# Antibody Fv variants against a DUF4362 domain-containing protein

The target is a DUF4362 domain-containing protein from Bacillaceae.

Target sequence: MHEDIKNLNKFYAFVDHFEQGEKDKIRIVSYTTEGAPMLHDLEFDGTAIHSTYDSTRDGFGPGSIEEDSCDEISVVNAVTRTEYILEGCSNQEDKELIMLVVEE

Starting Fv, numbered sequentially along each chain: VH: QVQLVQSGAEVKKPGASVKVSCKASGYTNIKMSINWVRQAPGQGLEWMGWISLILGTTNYAQKVQGRVTMTADTSTSTAYMDLRSLRSDDTAVYYCARLSPGPLGPYLDVWGQGTTVTVSS VL: DIVMTQTPLSLSVTPGQPASISCKSSQSIVNSDGDTYFYWYLQKPGQPPQLLIYKVSNRASGVPDRFSGSGSGTDFTLKISRVEAEDVGIYYCMQKLNGTNTFGQGTKVEIK

A model of the two together, with the target as the first chain:
């Protein structure tokens, strides 16, 4: 995950809208060390968060589009970082769907 | 079944402060904001604000801005409302309520039992 | 903050007769997503409020069809086509916009 986060306020707005039951949609872009964009689309439709992770622009991996529908956001506060995680996802057994990691 | 259980009644003098707790029990997976609403004797419902259980951010009603602090401890599923510089017109029943995200759109679906705060000299 | 003004503040109604409650907001409450997050609640004696109408005009599950909501922008109305004894209580409008929630003053409905 790339360490320099831009437009963090848009992510916080998405989380607020989710908690307030208001529809919202964001795209989180992270970059590989080679500069390839990894696209994580999140759309809250008022009931669930639709997650689409698109790695098809990475020249070093097989590339894929992974979709899930999740009903919760959780937060893990570690000493030097905060992790925002999708939970209650229909397609991912025992796998964390990390939305964003914020270093402190 | 989700329940919100609040702390017990308080009697305070003007100028003091009060801290009311709101703990989720039963179904413990509360991921939505906790709202605080008060009702003075013989009066209507007055929204005071909410706290995000994910971000810890708050939004306060203008009337109480500057006198209220809302906090949460997600490890215990407990929200708190601290009201300072109490006045006699702060006498009310204080409710916490959960905002439901369901297909009906956002509304306050689960309410605590209420905490009576009496401010008298 | 947005002010929600209900009229009347009190109604005394003969059973079987209609009732109408108005709620006006101090500004438009249409959300940027195009929805209007406007609600009617009923608080029966000794109970927490319960939802009657969501998003202006939609009845919540289990709410009888004698209840109807309407309105847009700043002006909203709850109608009860035939008031029954079980409808006694205080009716509140509530709006949600830009992270704020606001209740009207309440309308007490009684049977005479």

All structures here are predicted, and the binding outcomes are computed from them rather than measured.

## 1. Heavy-chain Ile54Tyr

Heavy-chain Ile54, in CDR-H2, rests against target Val15, Glu19, Ile73 and Tyr84 and makes a backbone hydrogen bond to Glu19. Ile54Tyr is predicted to render the binder far less potent. The variant cannot be placed reliably on the target, perhaps because the ring is too bulky for this largely hydrophobic patch. The starting design remains the current lead.

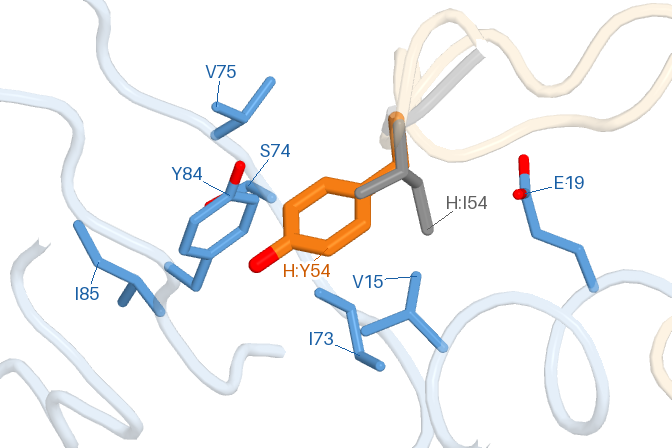
Heavy-chain Ile54Tyr overlaid on the earlier pose, with the old side chain gray, the new one orange, and target residues including Val15, Glu19, Ile73 and Tyr84 blue. In every panel, a dashed line is a polar contact in that particular model; the text goes by what most predictions agree on, which may be fewer bonds.

## 2. Heavy-chain Pro101Arg

Heavy-chain Pro101, in CDR-H3, only grazes target Gly21, Phe44, Gly46 and Thr47. Under Pro101Arg, the modelled interface becomes much stronger, and the variant becomes the current lead. Arginine lies along target Phe18, Glu19 and Gly21 and forms a salt bridge with Glu72, suggesting that both its reach and its charge help. Additional contacts appear elsewhere with target Asp16, Lys23 and Thr47.

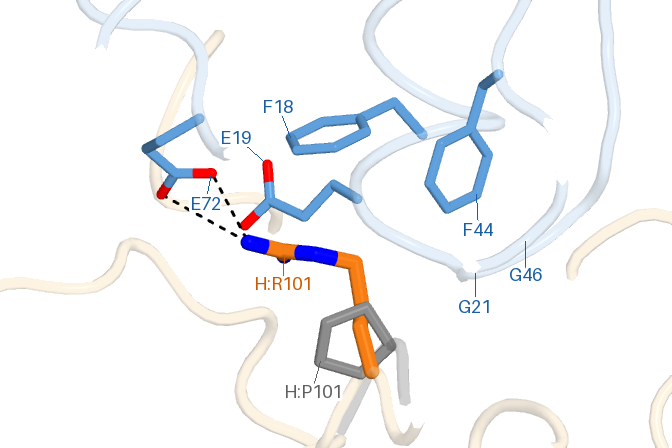
Heavy-chain Pro101Arg with target Phe18, Glu19, Gly21 and Glu72.

## 3. Heavy-chain Pro106Asp

Heavy-chain Pro106, in CDR-H3, sits against target Gln20 and Gly21. The Pro106Asp variant's predicted affinity is far lower than that of the current lead, so the swap is dropped. No dependable binding arrangement emerges. Aspartate may loosen the loop while placing a charge where a nonpolar ring fitted.

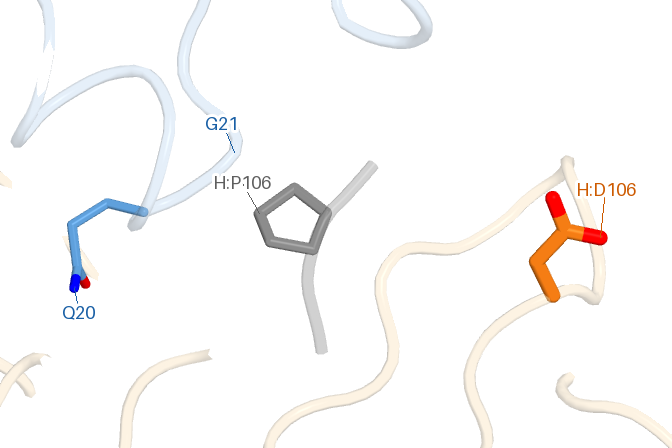
Heavy-chain Pro106Asp overlaid on the earlier pose, with target Gln20 and Gly21.

## 4. Heavy-chain Gly102Asp

Heavy-chain Gly102, in CDR-H3, just brushes target Gly46. Gly102Asp leaves predicted binding potency about the same and is not kept. Aspartate finds no lasting partner and probably faces solvent.

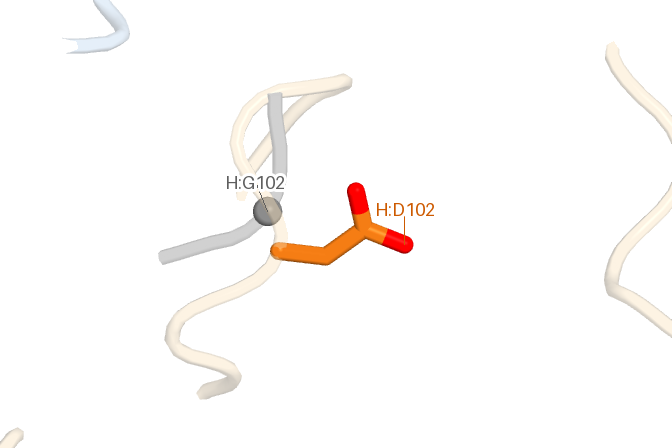
Heavy-chain Gly102Asp, with no target residue near enough to draw.

## 5. Heavy-chain Ser52His

Heavy-chain Ser52, in CDR-H2, hydrogen-bonds to target Glu19. Under Ser52His, the computed interface becomes weaker, and serine stays. Histidine touches Glu19 without bonding to it, and the backbone hydrogen bonds from heavy-chain Leu53 and Ile54 to that glutamate disappear. The larger ring plausibly displaces Glu19 from the loop.

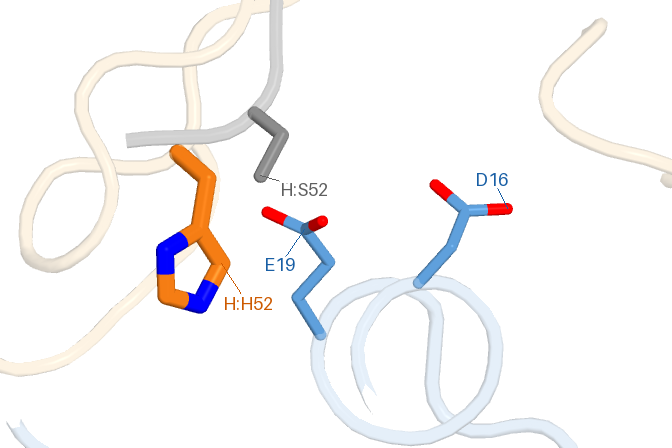
Heavy-chain Ser52His with target Asp16 and Glu19.

## 6. Heavy-chain Gly102Gln

This step returns to heavy-chain Gly102 and its marginal contact with target Gly46. The Gly102Gln variant's expected affinity roughly matches that of the current lead, which is retained. Glutamine likewise only skims Gly46, so a side chain here appears to contribute little.

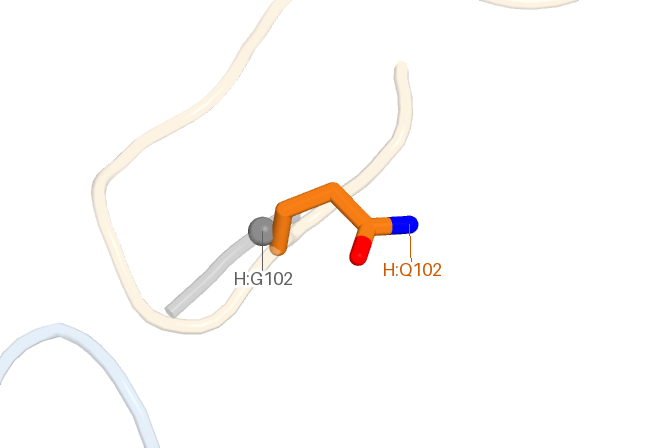
Heavy-chain Gly102Gln, with no target residue within drawing range.

## 7. Heavy-chain Arg101Tyr

Heavy-chain Arg101 contacts target Phe18, Glu19 and Gly21 and pairs with Glu72. Arg101Tyr is predicted to make the binder much less potent and is discarded. Tyrosine hydrogen-bonds to the backbone of target Phe18 and leans on Gly21 and Phe44, but the salt bridge goes, as do contacts elsewhere with target Asp16 and Thr47. Aromatic packing apparently cannot compensate.

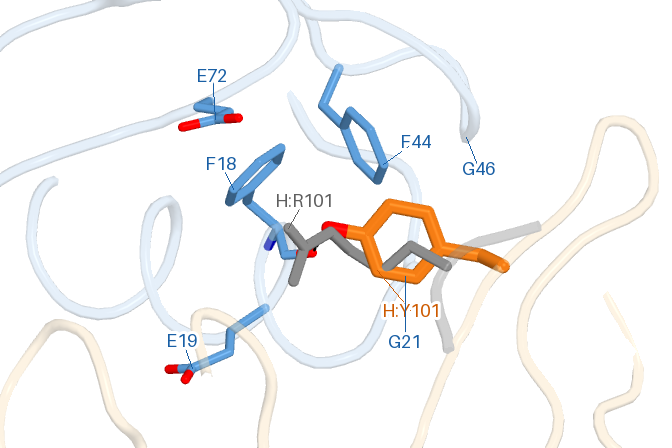
Heavy-chain Arg101Tyr with target Phe18, Gly21, Phe44 and Glu72.

## 8. Light-chain Asp35Tyr

Light-chain Asp35, in CDR-L1, forms a salt bridge with target Lys23. Under Asp35Tyr, the predicted interface weakens, and the current lead stands. Tyrosine lies against Lys23 and hydrogen-bonds to it, while light-chain Asp33 loses its bond to that lysine's backbone. A neutral partner probably suits the positive charge less well than a carboxylate does.

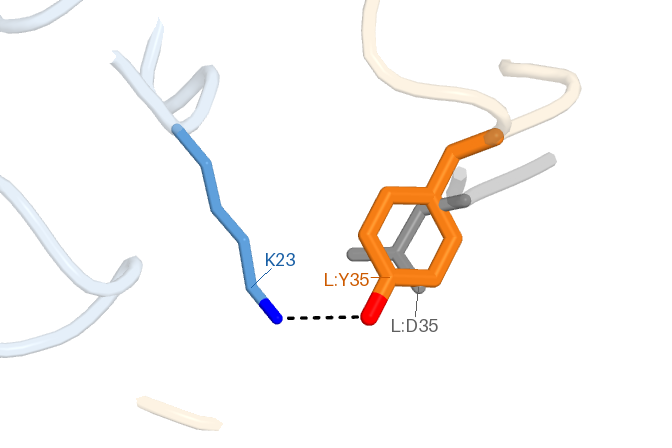
Light-chain Asp35Tyr with target Lys23.

## 9. Heavy-chain Thr57Lys

Heavy-chain Thr57, in CDR-H2, touches and hydrogen-bonds to target Asp16. The Thr57Lys variant's computed affinity is about equal to that of the current lead, and the swap is not adopted. Lysine forms a salt bridge with Asp16, which may merely offset the loss of threonine's contacts.

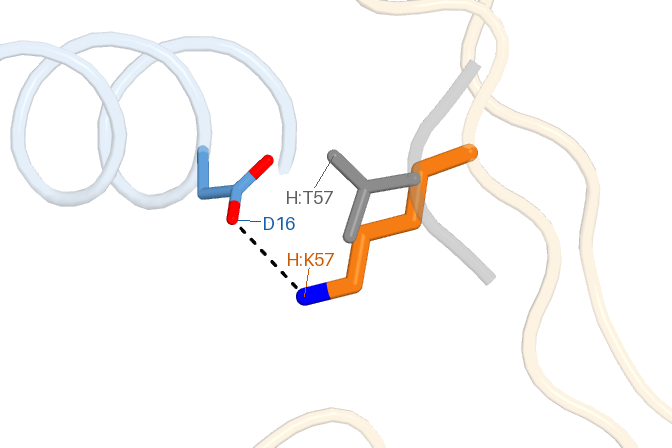
Heavy-chain Thr57Lys with target Asp16.

## 10. Heavy-chain Arg101Ser

Heavy-chain Arg101 spans target Phe18, Glu19 and Gly21 and reaches Glu72. Arg101Ser renders the binder less potent in the prediction, so arginine stays. Serine makes no persistent contact, presumably because it is too short. Heavy-chain Lys31 takes up a salt bridge with target Glu72, but this seems insufficient to replace arginine's combined packing and charge.

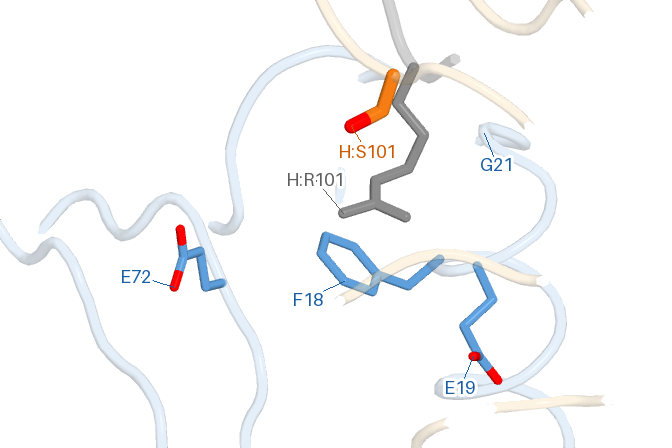
Heavy-chain Arg101Ser with target Phe18, Glu19, Gly21 and Glu72.

## 11. Light-chain Tyr37Asn

Light-chain Tyr37, in CDR-L1, lies against target Glu22. Under Tyr37Asn, the modelled interface becomes neither clearly stronger nor weaker, and the current lead is unchanged. Asparagine does not hold the contact, but light-chain Gly99 gains a backbone hydrogen bond to Glu22, possibly balancing the loss.

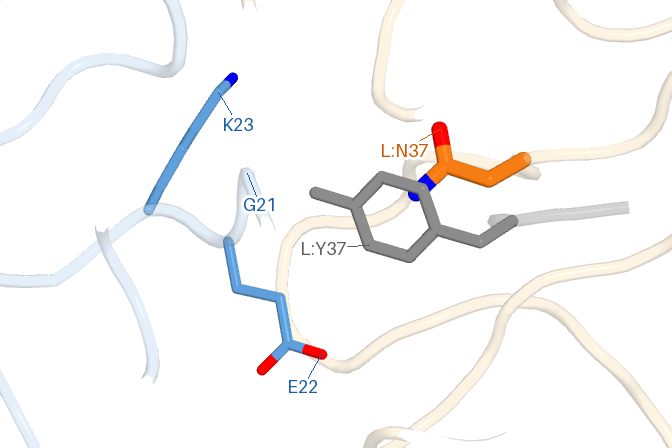
Light-chain Tyr37Asn with target Gly21, Glu22 and Lys23.

## 12. Light-chain Lys96Asn

Light-chain Lys96, in CDR-L3, rests on target Gln20, hydrogen-bonds to its backbone and forms a salt bridge with Glu22. The Lys96Asn variant's predicted affinity falls far below that of the current lead, and the swap is rejected. The complex has no reliable geometry, so new contacts cannot be assigned. Short, neutral asparagine probably cannot link the two target residues.

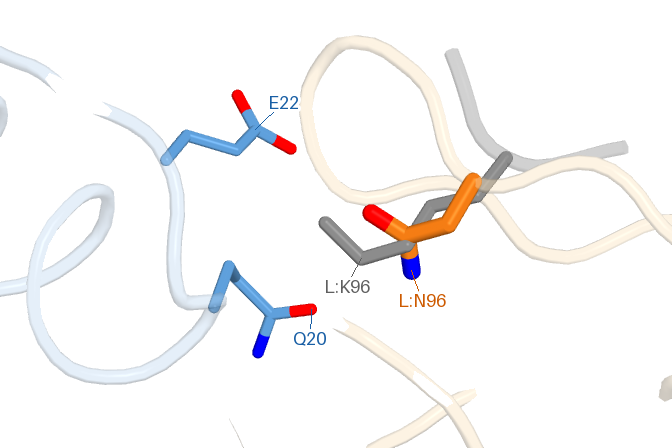
Light-chain Lys96Asn overlaid on the earlier pose, with target Gln20 and Glu22.

## 13. Heavy-chain Ile54Ala

In the current lead, heavy-chain Ile54 nestles among target Val15, Phe18, Glu19 and Ile73. Ile54Ala is expected to render the binder far less potent and is not carried forward. Alanine only grazes target Glu72 and Ile73, and neighbouring CDR-H2 contacts with target Tyr12, Asp16 and Glu19 are lost. Together with step 1, this suggests that the patch needs a medium-sized hydrophobic side chain.

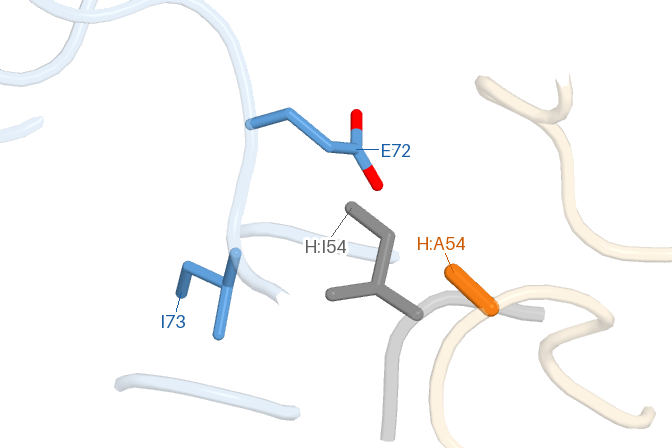
Heavy-chain Ile54Ala with target Glu72 and Ile73, the old binder overlaid on the new pose.

## 14. Heavy-chain Thr57Arg

Heavy-chain Thr57 engages target Asp16 through packing and a hydrogen bond. Under Thr57Arg, the predicted interface becomes stronger, and this variant takes over as the current lead. Arginine forms a salt bridge with Asp16, although heavy-chain Ser52 and Pro103 lose their hydrogen bonds to target Glu19 and Thr47, respectively. Lysine also forms this bridge without a gain, so the benefit may come from arginine's broad guanidinium group rather than charge alone.

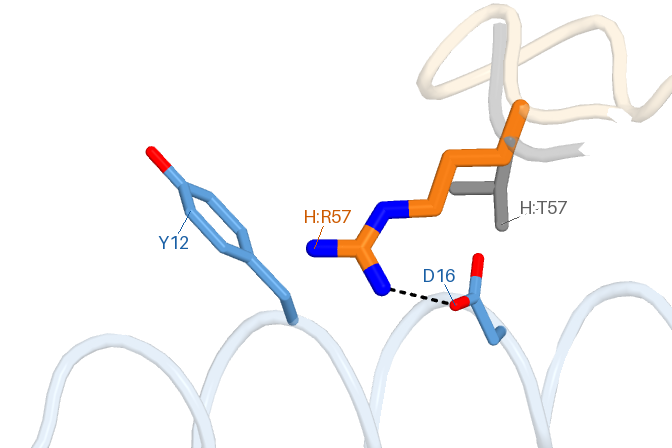
Heavy-chain Thr57Arg with target Tyr12 and Asp16.

## 15. Heavy-chain Ile30Thr

Heavy-chain Ile30, in CDR-H1, has no consistent contact with the target. The Ile30Thr variant's computed affinity is higher than that of the current lead, which it replaces. Threonine makes only a glancing contact with target Glu72, and the contacts do not explain the gain.

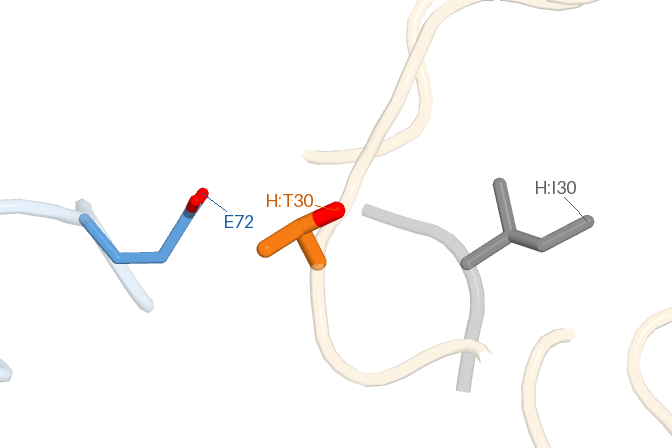
Heavy-chain Ile30Thr with target Glu72, the old binder overlaid on the new pose.

## 16. Heavy-chain Lys31Pro

Heavy-chain Lys31, in CDR-H1, lightly touches target Glu19, Glu72, Ile73 and Ser74. Lys31Pro lowers the modelled binding potency and is set aside. Proline only brushes Glu19, and nearby heavy-chain Ser33 loses its hydrogen bonds to that residue. The rigid ring may distort the loop, and removing a positive charge near two glutamates could add to the cost.

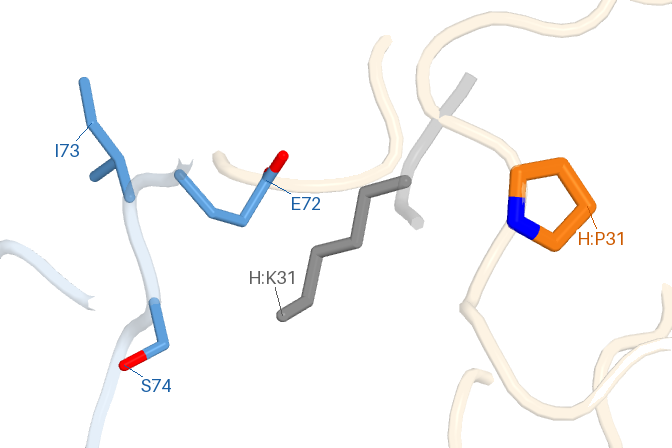
Heavy-chain Lys31Pro with target Glu72, Ile73 and Ser74.

## 17. Light-chain Lys96Arg

Light-chain Lys96 bonds to the backbone of target Gln20 and pairs with Glu22. Under Lys96Arg, the computed interface stays about as strong, and lysine is retained. Arginine preserves the salt bridge and both touches and hydrogen-bonds to Gln20. Unlike asparagine, either long, positive side chain seems able to serve here.

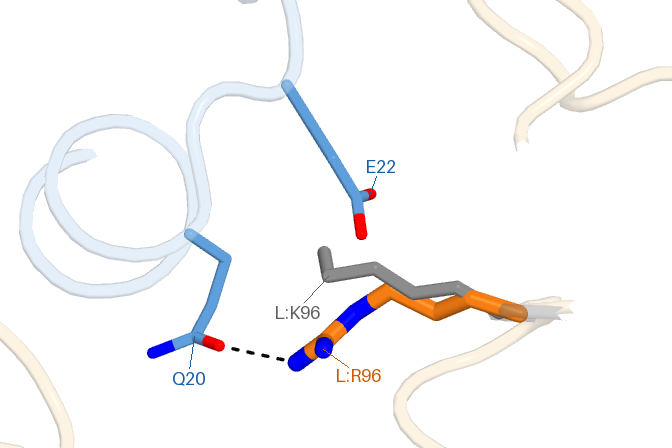
Light-chain Lys96Arg with target Gln20 and Glu22.

## 18. Heavy-chain Leu53Ile

Heavy-chain Leu53, in CDR-H2, makes a backbone hydrogen bond to target Glu19. The Leu53Ile variant's predicted affinity is essentially that of the current lead, so leucine remains. Isoleucine keeps the bond, probably because a main-chain contact is little affected by so conservative a swap.

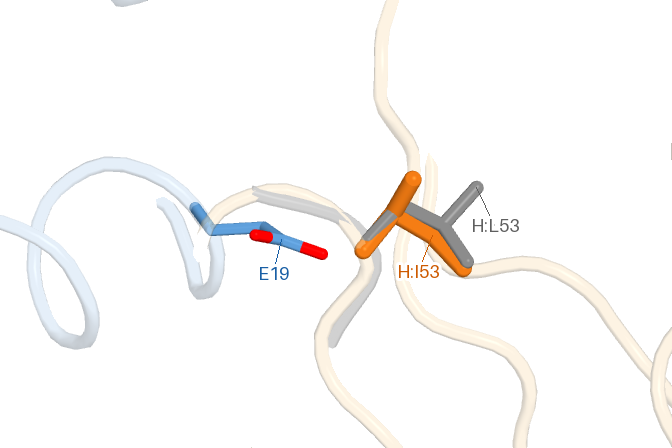
Heavy-chain Leu53Ile with target Glu19.

## Final design and target preferences

The best design carries heavy-chain Ile30Thr+Thr57Arg+Pro101Arg and an unchanged light chain. Its interface is modelled with confidence, and its predicted binding is far stronger than that of the starting Fv.

Final sequence: VH: QVQLVQSGAEVKKPGASVKVSCKASGYTNTKMSINWVRQAPGQGLEWMGWISLILGRTNYAQKVQGRVTMTADTSTSTAYMDLRSLRSDDTAVYYCARLSRGPLGPYLDVWGQGTTVTVSS VL: DIVMTQTPLSLSVTPGQPASISCKSSQSIVNSDGDTYFYWYLQKPGQPPQLLIYKVSNRASGVPDRFSGSGSGTDFTLKISRVEAEDVGIYYCMQKLNGTNTFGQGTKVEIK

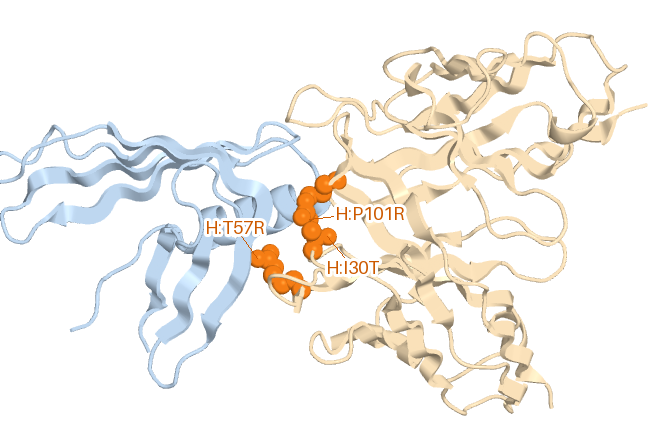
The final complex, with the target pale blue, the binder pale orange and the side chains that differ from the start as orange spheres.

The predictions favor a binder that surrounds target Glu19 and Gln20 with hydrogen bonds and close packing. Heavy-chain Ser33 and the backbone at heavy-chain positions 53 and 54 hold Glu19, while heavy-chain Trp50, Leu99 and Pro106 cover Gln20. Heavy-chain Ile54 and Leu55 supply aliphatic bulk for the patch around target Val15.

Around this core, the predictions favor complementary charges: arginine at heavy-chain 101 for target Glu72, arginine at heavy-chain 57 for target Asp16, lysine or arginine at light-chain 96 for target Glu22, and aspartate at light-chain 35 for target Lys23. Threonine is preferred to isoleucine at heavy-chain 30, for unclear reasons. Heavy-chain 53 and 102 and light-chain 37 tolerate the swaps tried.

The models disfavor neutral replacements at heavy-chain 101 and light-chain 35 and 96. In the heavy chain, they also argue against a much larger or smaller residue at 54, a bulky ring at 52, proline at 31 and aspartate at 106.